# Designing a minibinder against acyl carrier protein

One serine distinguishes this site: in acyl carrier protein, it bears the phosphopantetheine arm that holds growing fatty acid chains. Our target is the protein from Pseudomonadota, and the binder is a helical design of 94 residues.

Target: MEFDKNAIKEICLRVIEMEEDEIGMDEEFRSFSHIDSLKALDLMTEIERHFQIKLPEKILREFETINGVIAAVERHVSAETMVS

Starting binder: SEEEEAEAKTPEDRERVERRRLLREALELLKEAMALLAEREAGGEEPPPKVKEALAKYRNGSVWDFLRELVESDEAELKKEVEALRAIVAALRQ

Predicted starting complex, target first:
Amino acid sequence: MEFDKNAIKEICLRVIEMEEDEIGMDEEFRSFSHIDSLKALDLMTEIERHFQIKLPEKILREFETINGVIAAVERHVSAETMVS
Amino acid sequence: SEEEEAEAKTPEDRERVERRRLLREALELLKEAMALLAEREAGGEEPPPKVKEALAKYRNGSVWDFLRELVESDEAELKKEVEALRAIVAALRQ
């Protein structure tokens, strides 16, 4: 569980091409001009690959900040109980 | 990867894949349309009135708000959006 949060954080930083000290965990992606909404699709795909899960596209509505991504994915995984 | 291949063959998986393709294309087209619109305005050109009207809601918001709207759309609605955006981009390229 806790390492999954760090994995999501690292995926976010890699996809948005930023270092940890360049963006706050609650800072909105859309406030950075180099982060376009296409990166949200890339982020969803990378998370699906990492966790071997399928995310509904509606989850993209919650991909506003790094913490938003973490919370949304955790909520989805908890609701699905298992991916086998 | 066997489950991915099997899931890709179900009607639900095919719809999923097609929806993602459409979402990506719509976002790419809107991004291009907004960039072309900005270029015209920087150059002092007025865009076609219907194009300006169609894009007005995005001038004060972000493409991120468009993403939120698109994820609520079904495949048929997404196709209509892609077609409309293609026409807008074509008009702005003239």
């Amino acid at each position: 569980m806790e390492f999954d949060k760090n994995a999501i954080k690292e995926i976010c930083l890699r996809v948005i091409e930023m270092e940890e000290d360049e963006i706050g965990m609650d800072e909105e992606f859309r406030s950075f001009s180099h982060i376009d909404s296409l990166k949200a699709l890339d982020l969803m795909t990378e998370i699906e690959r990492h966790f071997q899960i399928k995310l509904p596209e509606k989850i993209l509505r919650e991909f506003e900040t790094i913490n938003g991504v973490i919370a949304a994915v955790e909520r989805h995984v908890s609701a699905e109980t298992m991916v086998s | 990867s066997e489950e991915e291949e099997a899931e890709a063959k179900t009607p639900e998986d095919r719809e999923r894949v097609e929806r993602r393709r459409l979402l990506r294309e719509a976002l790419e087209l809107l991004k291009e349309a907004m960039a072309l619109l900005a270029e015209r305005e920087a150059g002092g050109e007025e865009p076609p009135p219907k194009v300006k009207e169609a894009l007005a809601k995005y001038r004060n918001g972000s493409v991120w708000d468009f993403l939120r709207e698109l994820v609520e759309s079904d495949e048929a609605e997404l196709k209509k959006e892609v077609e409309a955006l293609r026409a807008i981009v074509a008009a702005l390229r003239q």

The serine is the target's Ser37, which faces the binder's second and fourth helices. Every structure here is computed, and every effect reflects a model's rating of the interface rather than a measurement. Each candidate makes one substitution in the baseline, the best design so far.

## Leu23→Tyr

What happens when an aromatic ring replaces this leucine in the binder's second helix?

Result: Predicted binding is essentially unchanged. Tyrosine rests against the target's Leu41 and Glu57, as leucine does, while binder Val71 loses touch with target Glu57 and Lys58. The ring finds no new partner, and leucine stays.

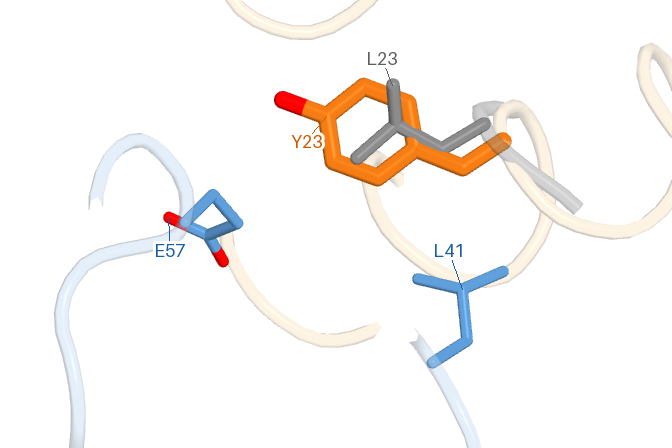
Leu23→Tyr beside target Leu41 and Glu57, with the old side chain gray, the new one orange and target residues blue. These views use one predicted model apiece and draw its polar contacts as dashes; only those that persist from model to model count as bonds in the text.

## Leu67→Tyr

How does the same substitution fare in the fourth helix?

Result: This candidate is predicted to bind more weakly. Tyrosine keeps leucine's packing against target Ser37 and Leu60 and adds a hydrogen bond to the Leu60 backbone. Perhaps the ring fits less comfortably than leucine, which remains in place.

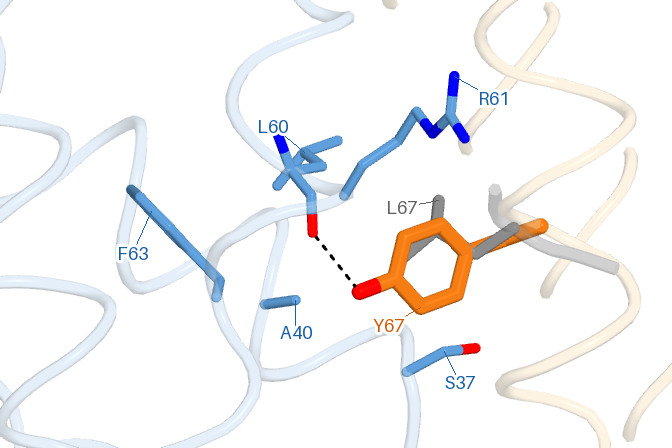
Leu67→Tyr with target Ser37, Ala40, Leu60, Arg61 and Phe63.

## Glu28→Gln

Does removing a negative charge from the second helix matter?

Result: The model sees no real difference. Either side chain lies against target Leu38, a contact that seems not to need the charge. The baseline keeps glutamate.

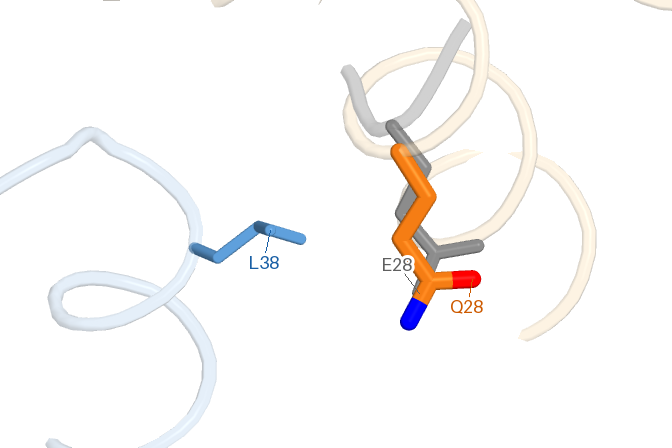
Glu28→Gln beside target Leu38.

## Val71→Leu

What does one more carbon do at this position in the fourth helix?

Result: The substitution is predicted to stabilize the complex. Valine touches target Glu57, Lys58, Leu60 and Arg61, whereas leucine settles on just Glu57 and Leu60. Binder Arg20 also gives up its packing and salt bridge with target Glu57 and its hydrogen bond to the Leu55 backbone. The lost contacts cannot explain the gain, but leucine's longer reach may give a snugger fit. Leu71 joins the baseline.

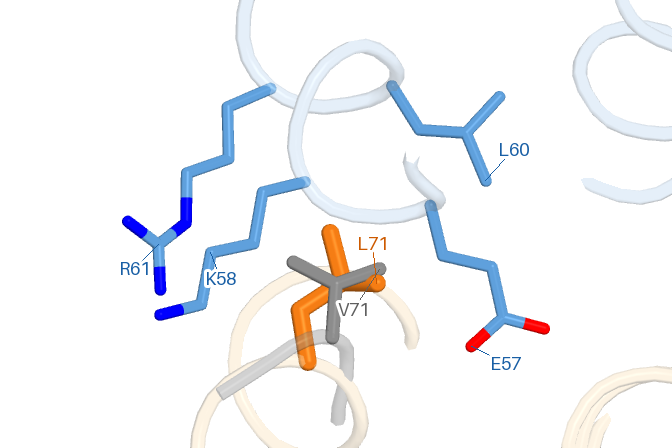
Val71→Leu with target Glu57, Lys58, Leu60 and Arg61.

## Lys52→Arg

Does the choice of positive side chain matter in the third helix?

Result: Predicted binding holds level. Neither residue makes lasting contact with the target, and lysine stays.

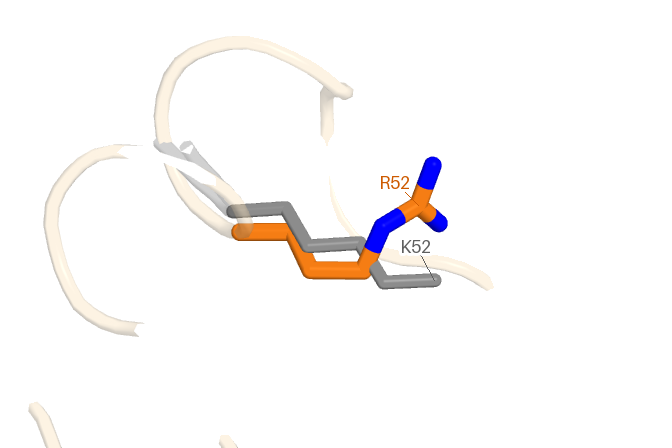
Lys52→Arg, with no target residue near enough to draw.

## Leu71→Phe

What if position 71 now takes an aromatic side chain?

Result: This candidate is far less likely to bind, by the model. Phenylalanine keeps target Leu60 but trades Glu57 for Lys58. Elsewhere, binder Trp64 loses its packing on target Ser37 and its hydrogen bond to the Ile35 backbone. The ring may displace the helix, suggesting room for more than valine but less than phenylalanine. Leucine is retained.

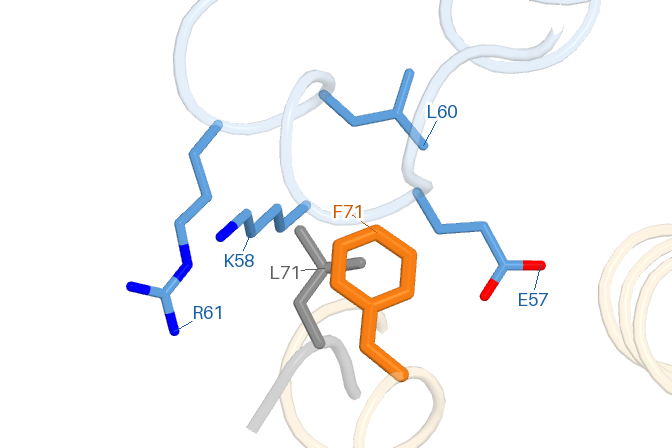
Leu71→Phe with target Glu57, Lys58, Leu60 and Arg61.

## Arg20→Val

What follows when a long, charged residue in the second helix becomes short and nonpolar?

Result: The candidate is predicted to bind about as tightly as the baseline. Valine preserves the packing on target Met44 but lacks arginine's salt bridge to Glu48 and backbone hydrogen bond to Glu57. Those polar links appear dispensable in this case, though the baseline keeps arginine.

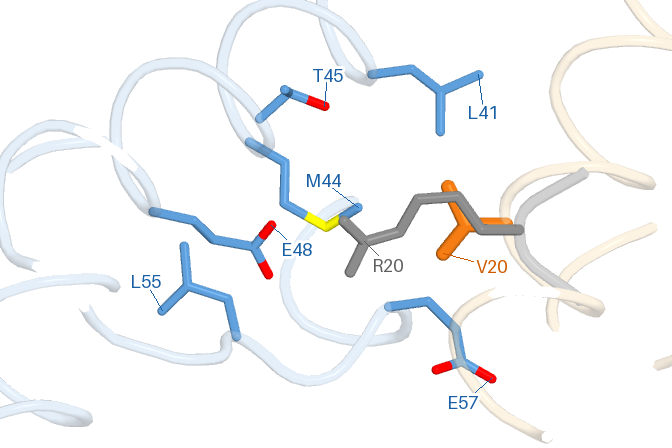
Arg20→Val with target Leu41, Met44, Thr45, Glu48, Leu55 and Glu57.

## Leu27→Trp

How does the largest side chain fare midway along the second helix?

Result: It is predicted to destabilize the complex severely. Like leucine, tryptophan packs against target Ser37, Leu38 and Leu41. It adds a hydrogen bond to Ser37, and binder Val63 comes to rest on that serine too. However, binder Trp64 loses its packing on target Ile35 and Asp36, along with its hydrogen bond to the Ile35 backbone. The added bulk probably unseats Trp64, so Leu27 stays.

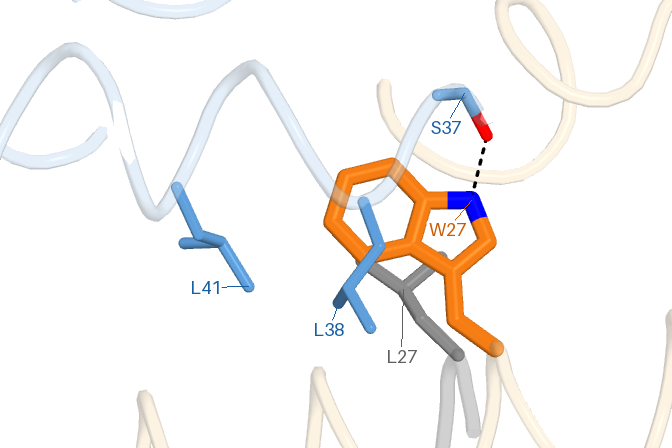
Leu27→Trp with target Ser37, Leu38 and Leu41.

## Arg24→Ser

What does a small polar residue do in place of this second-helix arginine?

Result: The substitution is predicted to impair binding. Arginine lies against target Leu41 and forms a salt bridge with Asp42, while serine only grazes Leu38 and Leu41. Length and charge disappear together, so either could account for the loss. Arginine is kept.

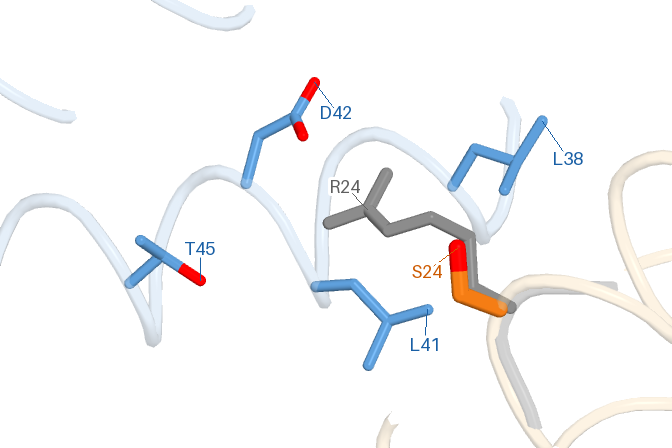
Arg24→Ser with target Leu38, Leu41, Asp42 and Thr45.

## Arg20→Gln

How does position 20 respond to a neutral, polar side chain?

Result: Weaker binding is predicted. Glutamine retains target Met44 and loses the links to Glu48 and Glu57, exactly as valine does, so the contacts do not explain their different outcomes. Possibly a nonpolar group beside Met44 offsets the lost salt bridge and an amide cannot. Arg20 remains.

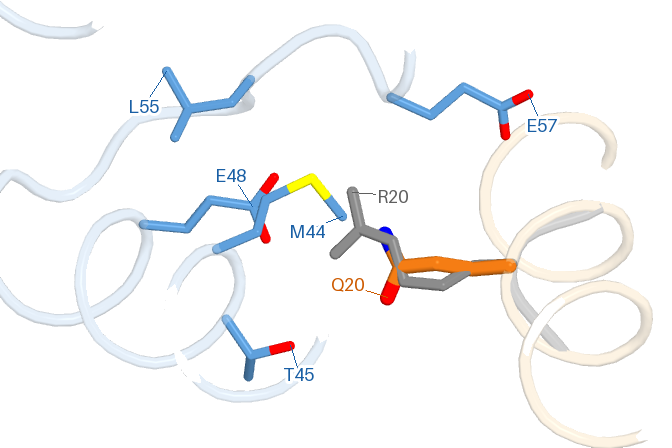
Arg20→Gln with target Met44, Thr45, Glu48, Leu55 and Glu57.

## Val63→Met

What about a longer, flexible side chain at the start of the fourth helix?

Result: This candidate is predicted to bind more tightly. Valine only brushes target Ser37, whereas methionine packs against Asp36 and makes a backbone hydrogen bond to Ser37. Binder Leu27 loses its own contact with that serine. An unbranched chain plausibly reaches surface that valine cannot and lets the backbone sit closer. Met63 is carried forward alongside Leu71.

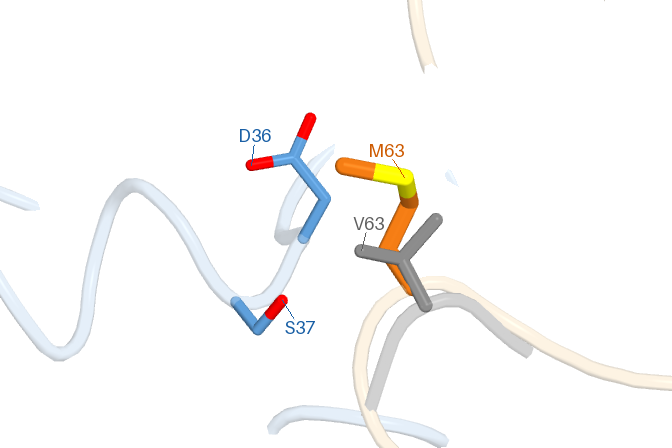
Val63→Met beside target Asp36 and Ser37.

## Gly43→Ala

Does adding a methyl group at the end of the second helix change anything?

Result: The effect on predicted binding is negligible. Alanine generally suits a helix better than glycine, but neither engages the target steadily here. Glycine stays.

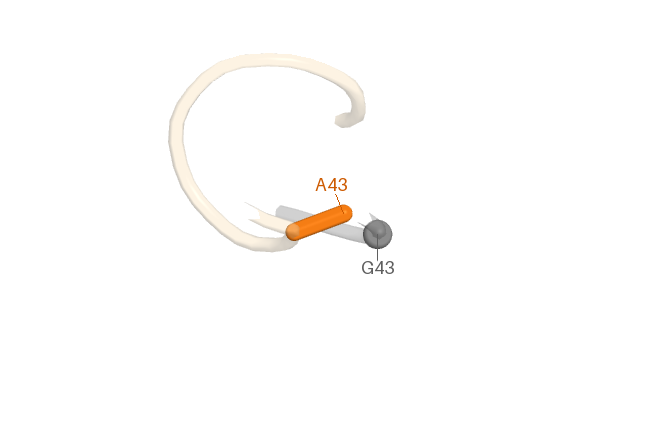
Gly43→Ala, with no target residue close enough to show.

## Glu72→Asp

What comes of shortening this acidic side chain in the fourth helix?

Result: The complex is predicted to be about as stable as before. Glutamate scarcely reaches target Arg61 in the current baseline, while aspartate forms a salt bridge with it. Binder Leu71 also gains contact with Arg61, but binder Arg68 now brings its like charge close to that arginine. Attraction and repulsion may cancel, and glutamate is retained.

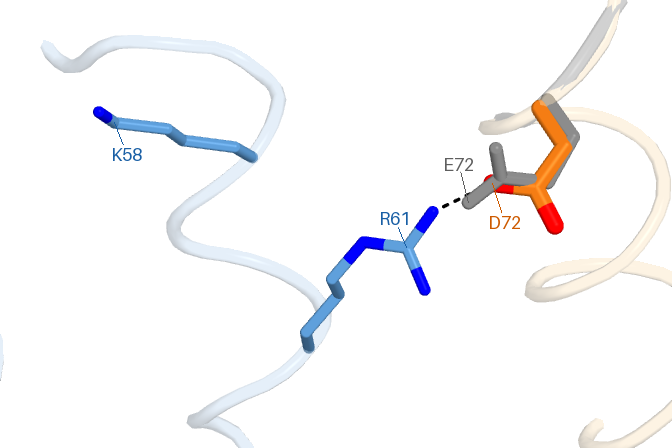
Glu72→Asp with target Lys58 and Arg61.

## Glu7→Asn

How does the first helix respond to losing a charge?

Result: By the model, binding is no more or less likely. Neither side chain holds a steady target contact. Binder Arg68 again moves near target Arg61, at no evident cost. Glu7 is kept.

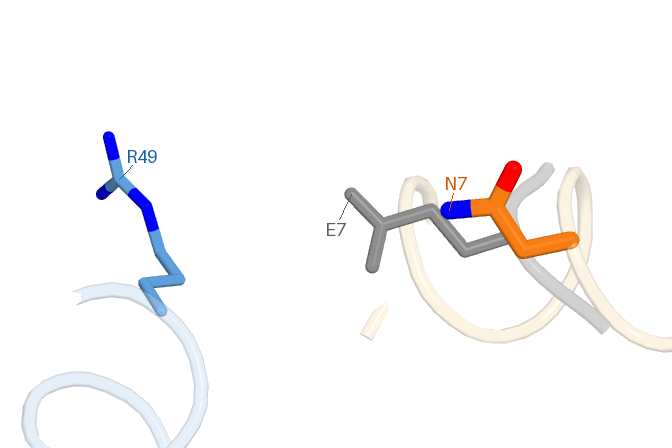
Glu7→Asn with target Arg49.

## Leu37→Ala

What is the effect of trimming the binder's Leu37, in the second helix?

Result: Predicted affinity stays much the same. Neither leucine nor alanine consistently meets the target. Binder Arg20 gains a hydrogen bond to the backbone of target Leu55 without apparent benefit, and leucine stays.

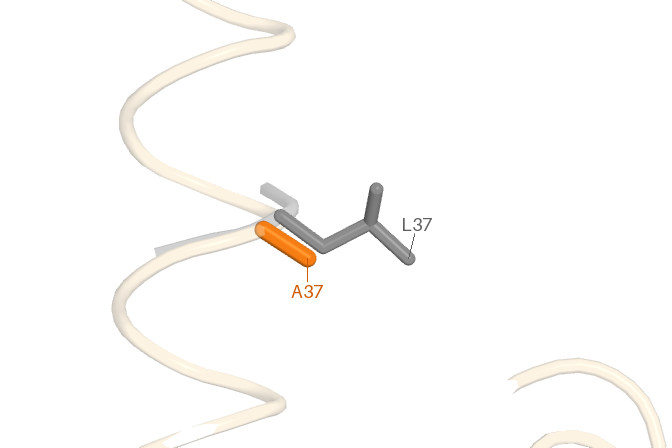
Binder Leu37→Ala, with no target residue in drawing range.

## Lys80→Ala

Does a lysine in the fifth helix make a difference?

Result: Replacing it leaves predicted binding where it was. The position has no persistent target partner with either side chain, and the baseline keeps lysine.

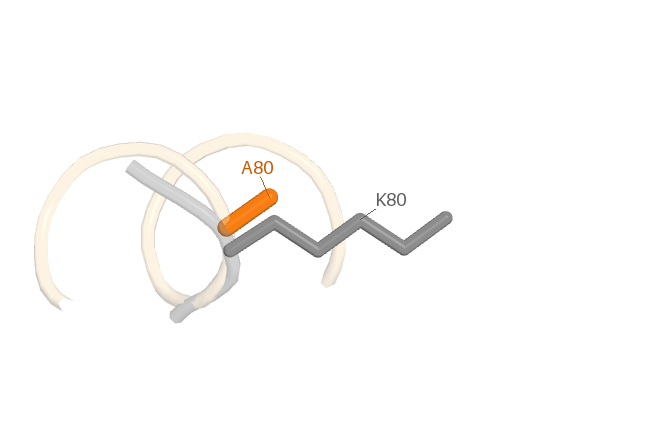
Lys80→Ala, with no target residue nearby to draw.

## The final design: Val63→Met + Val71→Leu

The best design carries Val63→Met + Val71→Leu. It is predicted to bind far more tightly than the starting binder, and the model is confident in its interface.

Final binder: SEEEEAEAKTPEDRERVERRRLLREALELLKEAMALLAEREAGGEEPPPKVKEALAKYRNGSMWDFLRELLESDEAELKKEVEALRAIVAALRQ

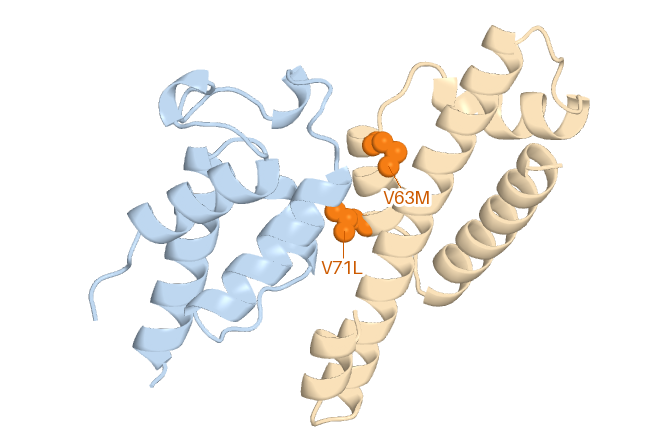
The final complex, with the target pale blue, the binder pale orange and the side chains changed by Val63→Met + Val71→Leu as orange spheres.

## What this target wants from a binder

The predictions favor close, uncrowded packing around target Ser37 and the neighboring leucines. Binder Trp64 spans target Phe29, Arg30, Ile35, Asp36, Ser37 and Ala40. It is never substituted, but both of the steepest predicted losses disturb it. Beside it, flexible methionine is favored at position 63. Leucine suits binder position 27 against target Leu38 and Leu41, position 67 against Ser37 and Leu60, and position 71 against Glu57 and Leu60.

Around this core, the model prefers binder Arg24 to serine, probably for its reach to target Leu41 and Asp42. Position 20, beside target Met44, accepts arginine or valine but fares worse with glutamine. Binder Arg19, Lys31 and Asp65 pair with target Glu57, Asp36 and Arg30 respectively, though their contributions are untested.

The predictions argue against tryptophan at binder position 27, tyrosine at 67 and phenylalanine at 71, although tyrosine is tolerated at 23. They favor fit over an extra hydrogen bond from a bulky ring, and they show no gain from the substitutions made away from the interface.